# Designing a minibinder against a Yae1 N-terminal domain-containing protein

The target is the Essential protein Yae1 N-terminal domain-containing protein from Eubacteriales.

Target sequence: MKETVDAFEDFSLDDEERYRAFRREMAIMDRKAEMKDAYEEGMEQGIEQGLEQGIEQGLKQGIEQGKQELVLNMLRTGISIEEIASMTNIPADLIGEWGNRRSQ

Starting binder sequence: SERSLRALVLISRITLRVARREAGDSPVKRRIVEGLREVLEQIQAEAAEPDPDPDKLQALFSRFFQLVFEFMEQ

A model of the two together, with the target as the first chain:
């Protein structure tokens, strides 16, 4: 018995194959973007966990050591000595001394 | 710069989270934590503007970190 033919089954087999290939290409691109986002999130979480541990130690150590830990965390993220001094009111000379200390 | 602003905002958000956790039952520390939260909201609002004012951001961050130092003194 012949199957009932839908009014919308006028596509050629080549057209169906092209459409399927297109959809596969889009799915590959979507998965690539999802993997990049997951990788970037994993790196950001690792940086945040390291900062969190350092900030926690700083808040527990009292004001002298706490200021040093906060400044060191800022330096590690690439904030300049001048920006740190402006934001914290800690003298830039002292910030520079703390940054150089870890080379000992 | 935008990189420094992102880093400062990240450090501030983590600092608030940790300070809130470390405040425990201390009424003085809890009061400081509320001040930190209020200033951070203003920082984030200004940082989200299309053309953030660097002088306003500097003043807000300075206030935020002065509160952090007050927390450390308790």
């Amino acid at each position: 018995m012949k199957e009932t033919v839908d009014a919308f089954e006028d596509f050629s087999l080549d057209d169906e194959e092209r459409y399927r290939a297109f959809r596969r290409e889009m799915a590959i691109m979507d998965r690539k973007a999802e993997m990049k986002d997951a990788y970037e999130e994993g790196m950001e979480q690792g940086i945040e966990q390291g900062l969190e541990q350092g900030i926690e130690q700083g808040l527990k150590q009292g004001i002298e050591q706490g200021k040093q830990e906060l400044v060191l965390n800022m330096l590690r993220t690439g904030i300049s000595i001048e920006e740190i001094a402006s934001m914290t009111n800690i003298p830039a000379d002292l910030i520079g001394e703390w940054g150089n200390r870890r080379s000992q | 710069s935008e990189r420094s602003l992102r880093a400062l905002v990240l450090i501030s958000r983590i600092t608030l989270r940790v300070a809130r956790r470390e405040a425990g039952d201390s009424p003085v520390k809890r009061r400081i934590v509320e001040g930190l939260r209020e200033v951070l909201e203003q920082i984030q609002a200004e940082a989200a503007e299309p053309d953030p004012d660097p002088d306003k951001l500097q003043a807000l961050f300075s206030r935020f970190f002065q509160l952090v130092f007050e927390f450390m003194e308790q």

All structures and binding outcomes here are computed predictions, not measurements.

## The hydrophobic faces of binder helices 1 and 3

Round 1 makes p.Thr15Ala + p.Phe69Ile in the starting binder, our initial working design. Thr15, in helix 1, rests on target Ile55, while Phe69, in helix 3, lies against target Lys67, Leu70 and Thr88. Predicted binding is sharply reduced, and the pair is discarded. No reliable complex emerges. Both side chains shrink, which may leave gaps, but their effects cannot be separated.

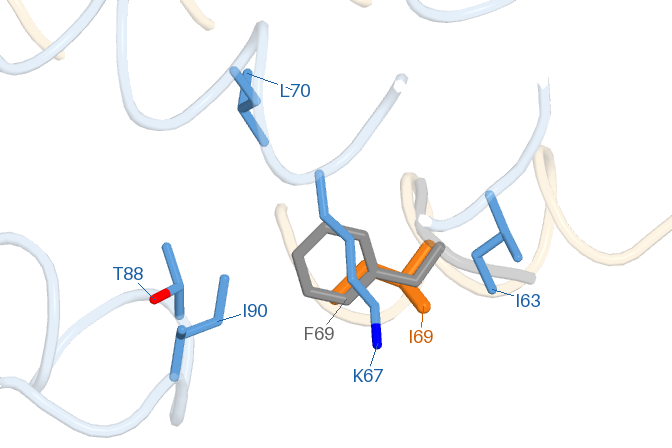
Binder p.Phe69Ile near target Lys67, Leu70 and Thr88, with the old side chain gray, the new one orange and target residues blue. These views use one predicted model apiece and draw its polar contacts as dashes; the description keeps to bonds found in a majority of the models.

Round 2 tries p.Ile11Arg, replacing a helix 1 contact with target Met74. This is predicted to be severely damaging and is dropped. The binding arrangement becomes uncertain, plausibly because a long, charged side chain suits this hydrophobic patch poorly.

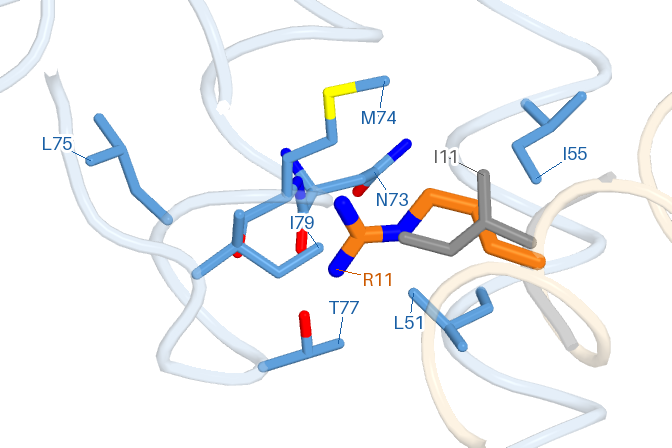
Binder p.Ile11Arg, laid onto the earlier design's pose, near target Leu51, Ile55 and Met74.

Round 3, p.Phe61Glu + p.Phe71Glu, changes helix 3 rings that touch target Met87 and Leu59, respectively. The pair is expected to reduce affinity greatly and is not kept. The model finds no convincing docking. Placing carboxylates against nonpolar side chains is probably costly, though either mutation could be responsible.

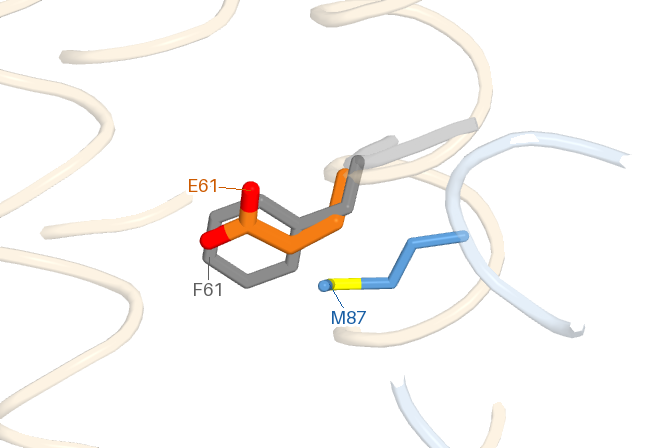
Binder p.Phe61Glu beside target Met87.

Round 4 combines p.Phe69Pro + p.Phe71Leu, removing the rings against target Lys67, Leu70 and Thr88 and against target Leu59. The combination is computed to be highly unfavorable and is set aside. There is no dependable structure to inspect. Proline may distort helix 3, but lost aromatic packing at either position could also matter.

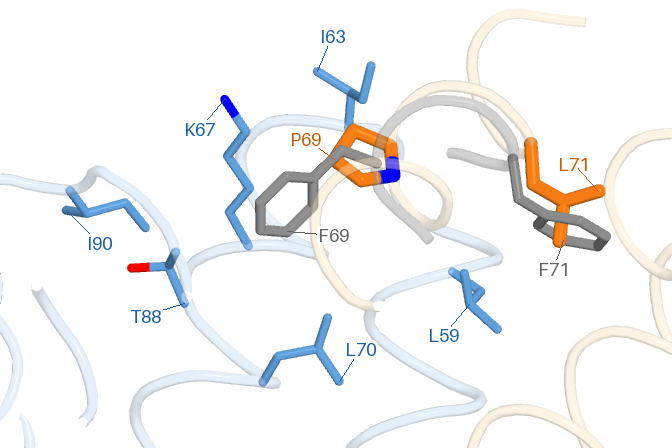
Binder p.Phe69Pro + p.Phe71Leu near target Leu59, Lys67, Leu70 and Thr88.

Round 5 revisits the neighbor of target Met74 with p.Ile11Phe. Predicted binding is reduced, so isoleucine stays. The ring reaches target Ile55, Leu70 and Asn73 as well as Met74, but binder Phe65 and Phe69 lose target Leu70, and binder Gln66 loses its hydrogen bond to the target Thr88 backbone. Like arginine, phenylalanine may be too large here, gaining contacts at its neighbors' expense.

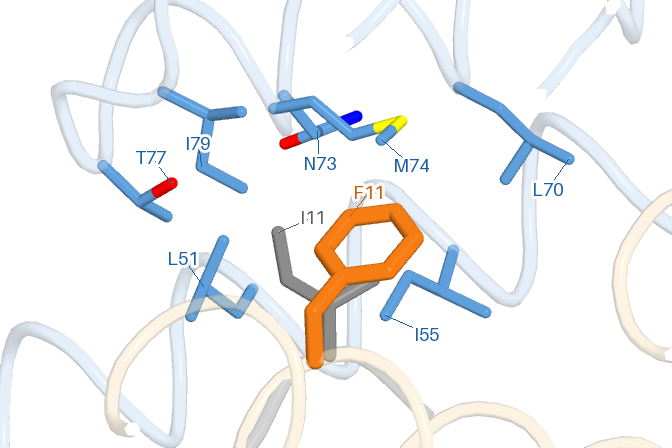
Binder p.Ile11Phe among target Ile55, Leu70, Asn73 and Met74.

## The ends of binder helices 1 and 3

Round 6 introduces p.Val18Trp + p.Glu22Lys. Val18 sits against target Glu52, Ile55, Glu56 and Leu59, while Glu22 touches target Lys60 and lies near the like charge of target Glu56. Predicted binding is improved, and this becomes the working design. Trp18 meets the same residues as valine, Lys22 only grazes target Glu56, and contacts shift along helix 1. Broader packing and relief of charge repulsion are both plausible, but neither mutation is tested alone.

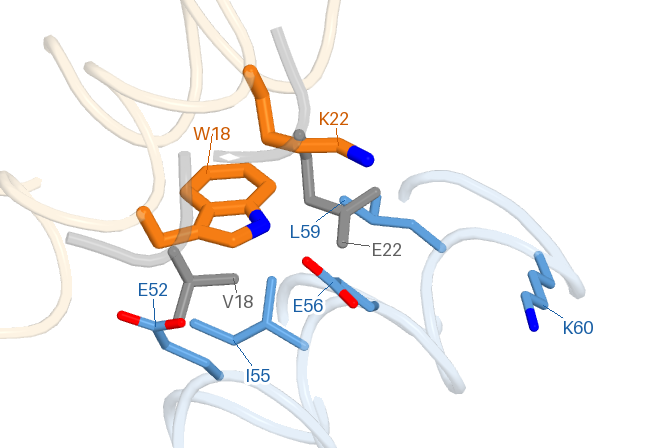
Binder p.Val18Trp + p.Glu22Lys facing target Glu52, Ile55, Glu56, Leu59 and Lys60.

Round 7 makes p.Phe69Gln, at a ring that now touches target Lys67, Thr88 and Ile90. A large reduction in affinity is expected, so Phe69 remains. Glutamine keeps target Lys67 and hydrogen-bonds to the target Thr88 backbone, but loses target Ile90. The polar bond apparently cannot replace the ring's packing, a reading consistent with the earlier pairs containing isoleucine or proline here.

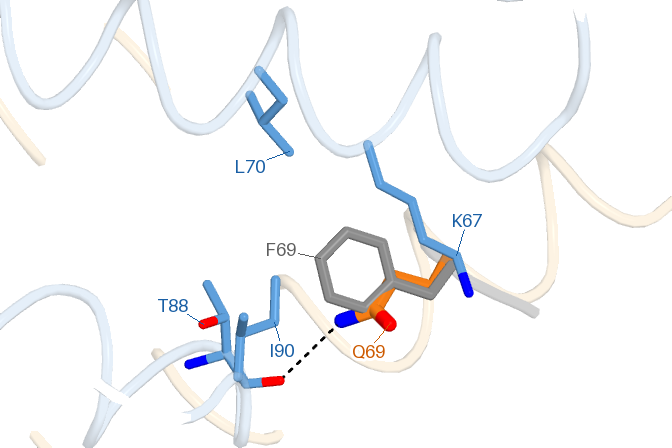
Binder p.Phe69Gln near target Lys67, Leu70, Thr88 and Ile90.

## Binder helix 2 and its flanking helices

Round 8 tests p.Lys29Leu at a helix 2 position with no persistent target contact. Predicted binding is essentially unchanged, and the mutation is not adopted. Leucine makes no lasting contact either, which probably explains the indifference.

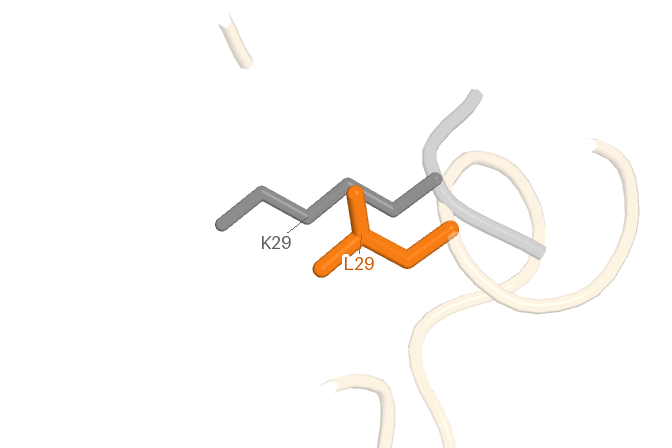
Binder p.Lys29Leu, with no target residue close enough to draw.

In round 9, p.Glu73Ala removes a helix 3 side chain that touches target Ile63 and forms a salt bridge with target Lys67. This is predicted to be tolerated, with no real gain, so Glu73 stays. Alanine only brushes target Ile63. The lost bridge may be worth little because water competes for such charges.

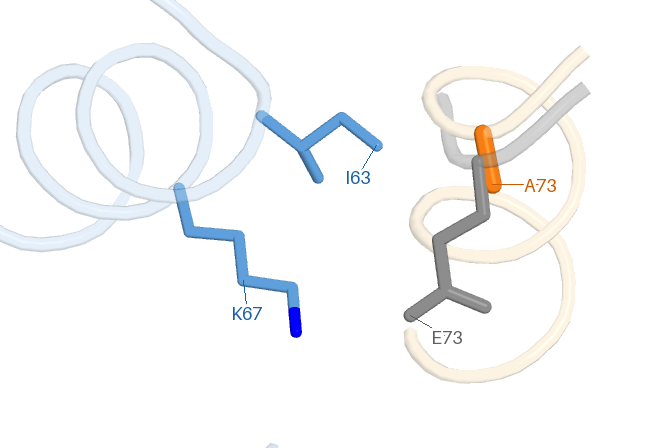
Binder p.Glu73Ala beside target Ile63 and Lys67.

Round 10, p.Arg6Tyr, replaces a helix 1 salt bridge to target Glu40. Affinity is expected to stay about level, and the working design stands. Tyrosine lies against target Met43 and Glu44 and hydrogen-bonds to the latter, perhaps an even exchange.

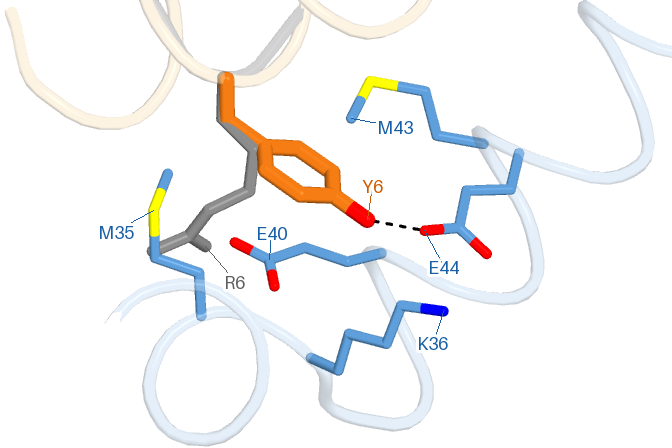
Binder p.Arg6Tyr near target Glu40, Met43 and Glu44, with the old binder laid onto the new pose.

Round 11 brings p.Glu38Gln to another helix 2 residue without a stable target partner. The mutation is computed to be neutral and is left behind. Glutamine also stays clear of the target, so this charge seems unimportant.

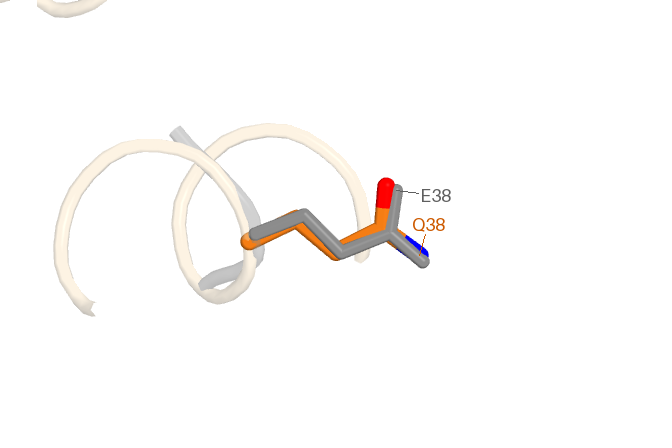
Binder p.Glu38Gln, with no target residue within drawing range.

Round 12 applies p.Leu10Gln where helix 1 meets target Glu44 and Ile47. Predicted binding is about the same, and Leu10 is retained. Glutamine preserves both contacts, suggesting that this partly polar site accepts either chemistry.

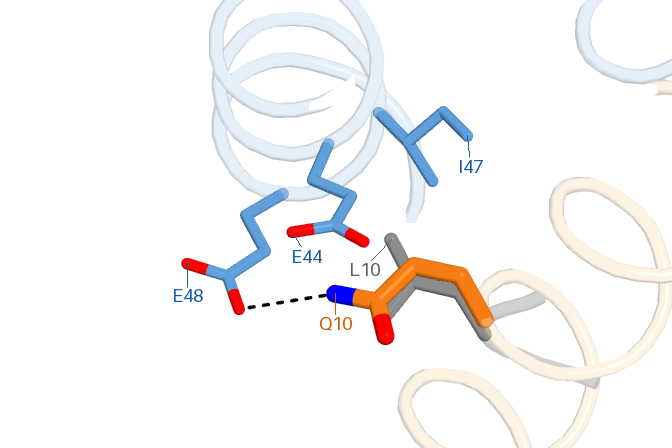
Binder p.Leu10Gln near target Glu44, Ile47 and Glu48.

## Binder helix 3 at Gln66 and Met72

Round 13 pairs p.Gln66Asn + p.Met72Gln. Gln66 hydrogen-bonds to the target Thr88 backbone, and Met72 nestles against target Leu59, Gly66 and Lys67. The pair is predicted to be very damaging and is rejected. No trustworthy complex results. Asparagine may be too short for the bond, or glutamine too polar for methionine's site.

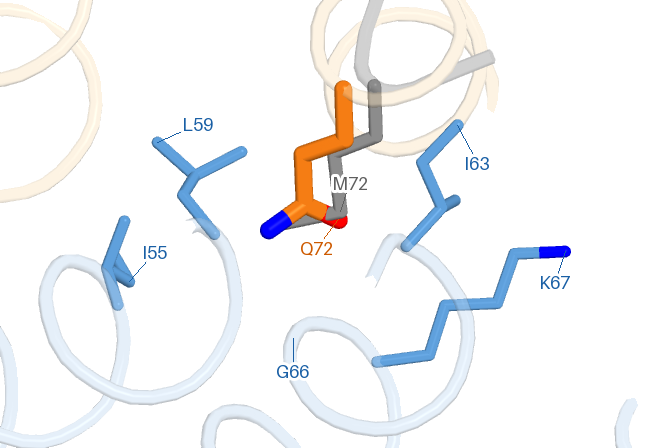
Binder p.Met72Gln near target Leu59, Gly66 and Lys67.

Round 14 changes only the residue against target Leu59, Gly66 and Lys67, with p.Met72Asp. Predicted binding is drastically reduced, so methionine stays. The model again cannot place the binder with confidence. Glycine leaves room on the target helix that a long nonpolar side chain can fill, and aspartate, like glutamine, is probably too polar for it.

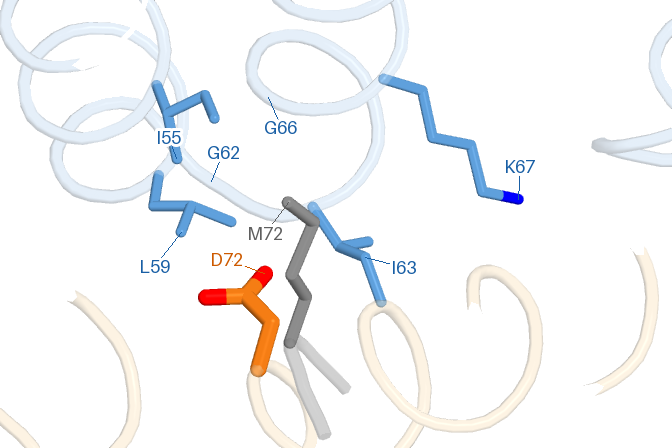
Binder p.Met72Asp near target Leu59, Gly62, Gly66 and Lys67.

Round 15 makes p.Gln66Arg, at the hydrogen bond to the target Thr88 backbone. The change is predicted to be tolerated without benefit and is not carried forward. Arginine finds no regular partner, so the bond appears dispensable. That points to position 72 as the likelier cause in round 13, although asparagine alone is untested.

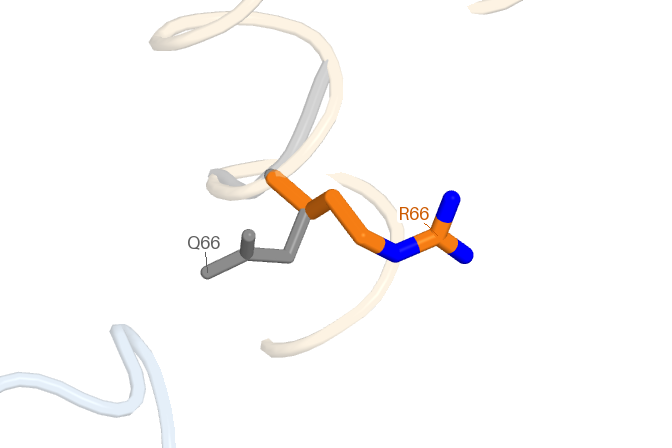
Binder p.Gln66Arg, with the old binder laid onto the new pose and no target residue close enough to draw.

## Along binder helix 1

Round 16 combines p.Ala7Ile + p.Thr15Glu. Ala7 touches target Met43 and Thr77, while Thr15 just skims target Leu51, Ile55 and Leu70. The pair is computed to be strongly unfavorable and is dropped. Ile7 meets target Thr77 and Ile79, Glu15 lies on target Leu70, and binder Arg17 loses its salt bridge to target Glu52. Extra bulk at position 7 or a charge among nonpolar residues at position 15 could be responsible.

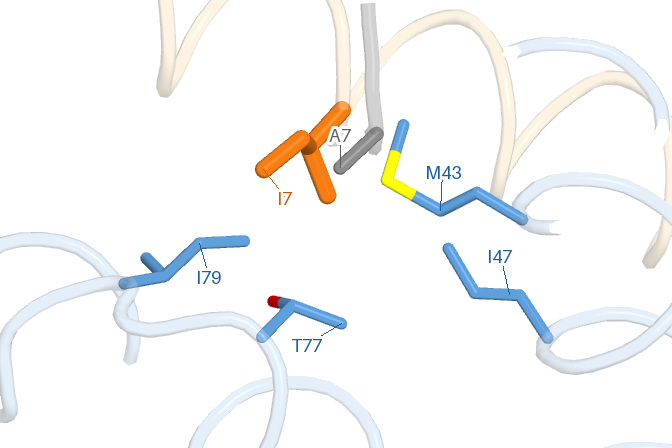
Binder p.Ala7Ile near target Met43, Ile47, Thr77 and Ile79.

Round 17 tries p.Leu8Gln, where leucine rests on target Ile79 and Met87. This is expected to enhance affinity, and it joins the working design. Glutamine keeps both contacts, while binder Ile11 gains target Thr77 and binder Phe65 gains target Met87 and Thr88. Other contacts disappear, including that same Arg17 salt bridge. The binder may settle differently, but the contacts do not clearly explain the gain.

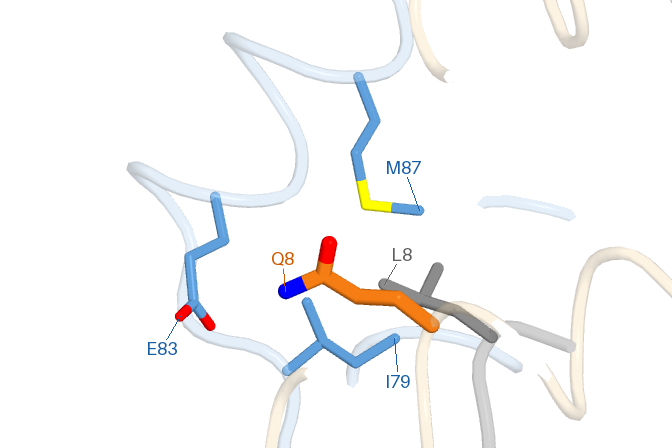
Binder p.Leu8Gln near target Ile79, Glu83 and Met87.

Round 18 makes p.Ile14Asn + p.Lys22Asn. Ile14 lies across target Ile47, Glu48 and Leu51, whereas Lys22 hardly reaches target Glu56. Predicted binding is reduced, and the pair is not kept. Asn14 retains only target Ile47, Asn22 remains marginal, and binder Ile11 loses target Leu51 and Thr77. Lost packing at position 14 is the likelier cause, though removing lysine's charge may contribute.

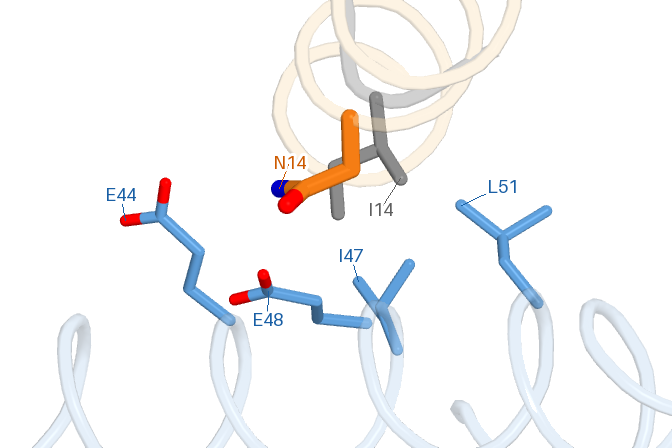
Binder p.Ile14Asn near target Glu44, Ile47, Glu48 and Leu51.

## The whole interface

The best design carries p.Leu8Gln + p.Val18Trp + p.Glu22Lys. Its interface is modelled with confidence, and its predicted binding is greatly improved over the start.

Final binder sequence: SERSLRAQVLISRITLRWARRKAGDSPVKRRIVEGLREVLEQIQAEAAEPDPDPDKLQALFSRFFQLVFEFMEQ

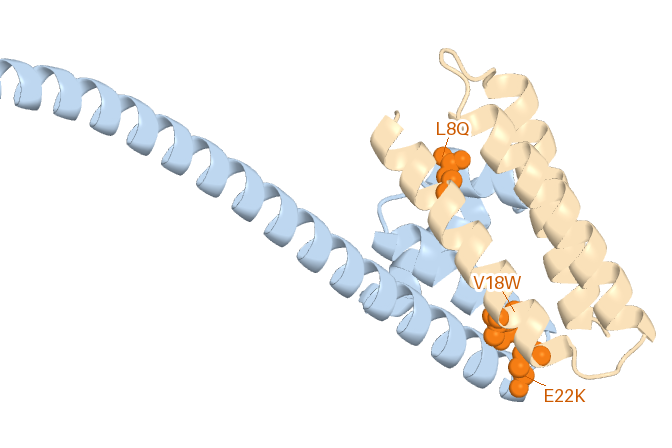
The final complex, with the target pale blue, the binder pale orange and side chains that differ from the start as orange spheres.

The predictions favor a hydrophobic face spanning binder helices 1 and 3. The clearest preferences are a compact nonpolar Ile11 against target Leu51, Met74 and Thr77, an aromatic Phe69 against target Lys67, Thr88 and Ile90, and a long nonpolar Met72 between target Leu59 and Leu70. Paired mutations give weaker support for keeping binder Ala7, Ile14, Thr15, Phe61 and Phe71. Binder Phe65 packs centrally but is untested.

The predictions also favor binder Gln8 beside target Ile79 and Met87, and Trp18 together with Lys22 along the acidic stretch around target Glu52 and Glu56. Binder positions 6, 10, 29, 38, 66 and 73 accept the substitutions tried. The changes to avoid, by these predictions, are charge or extra bulk at binder position 11, polar side chains at 72, and loss of the ring at 69, even in exchange for a hydrogen bond.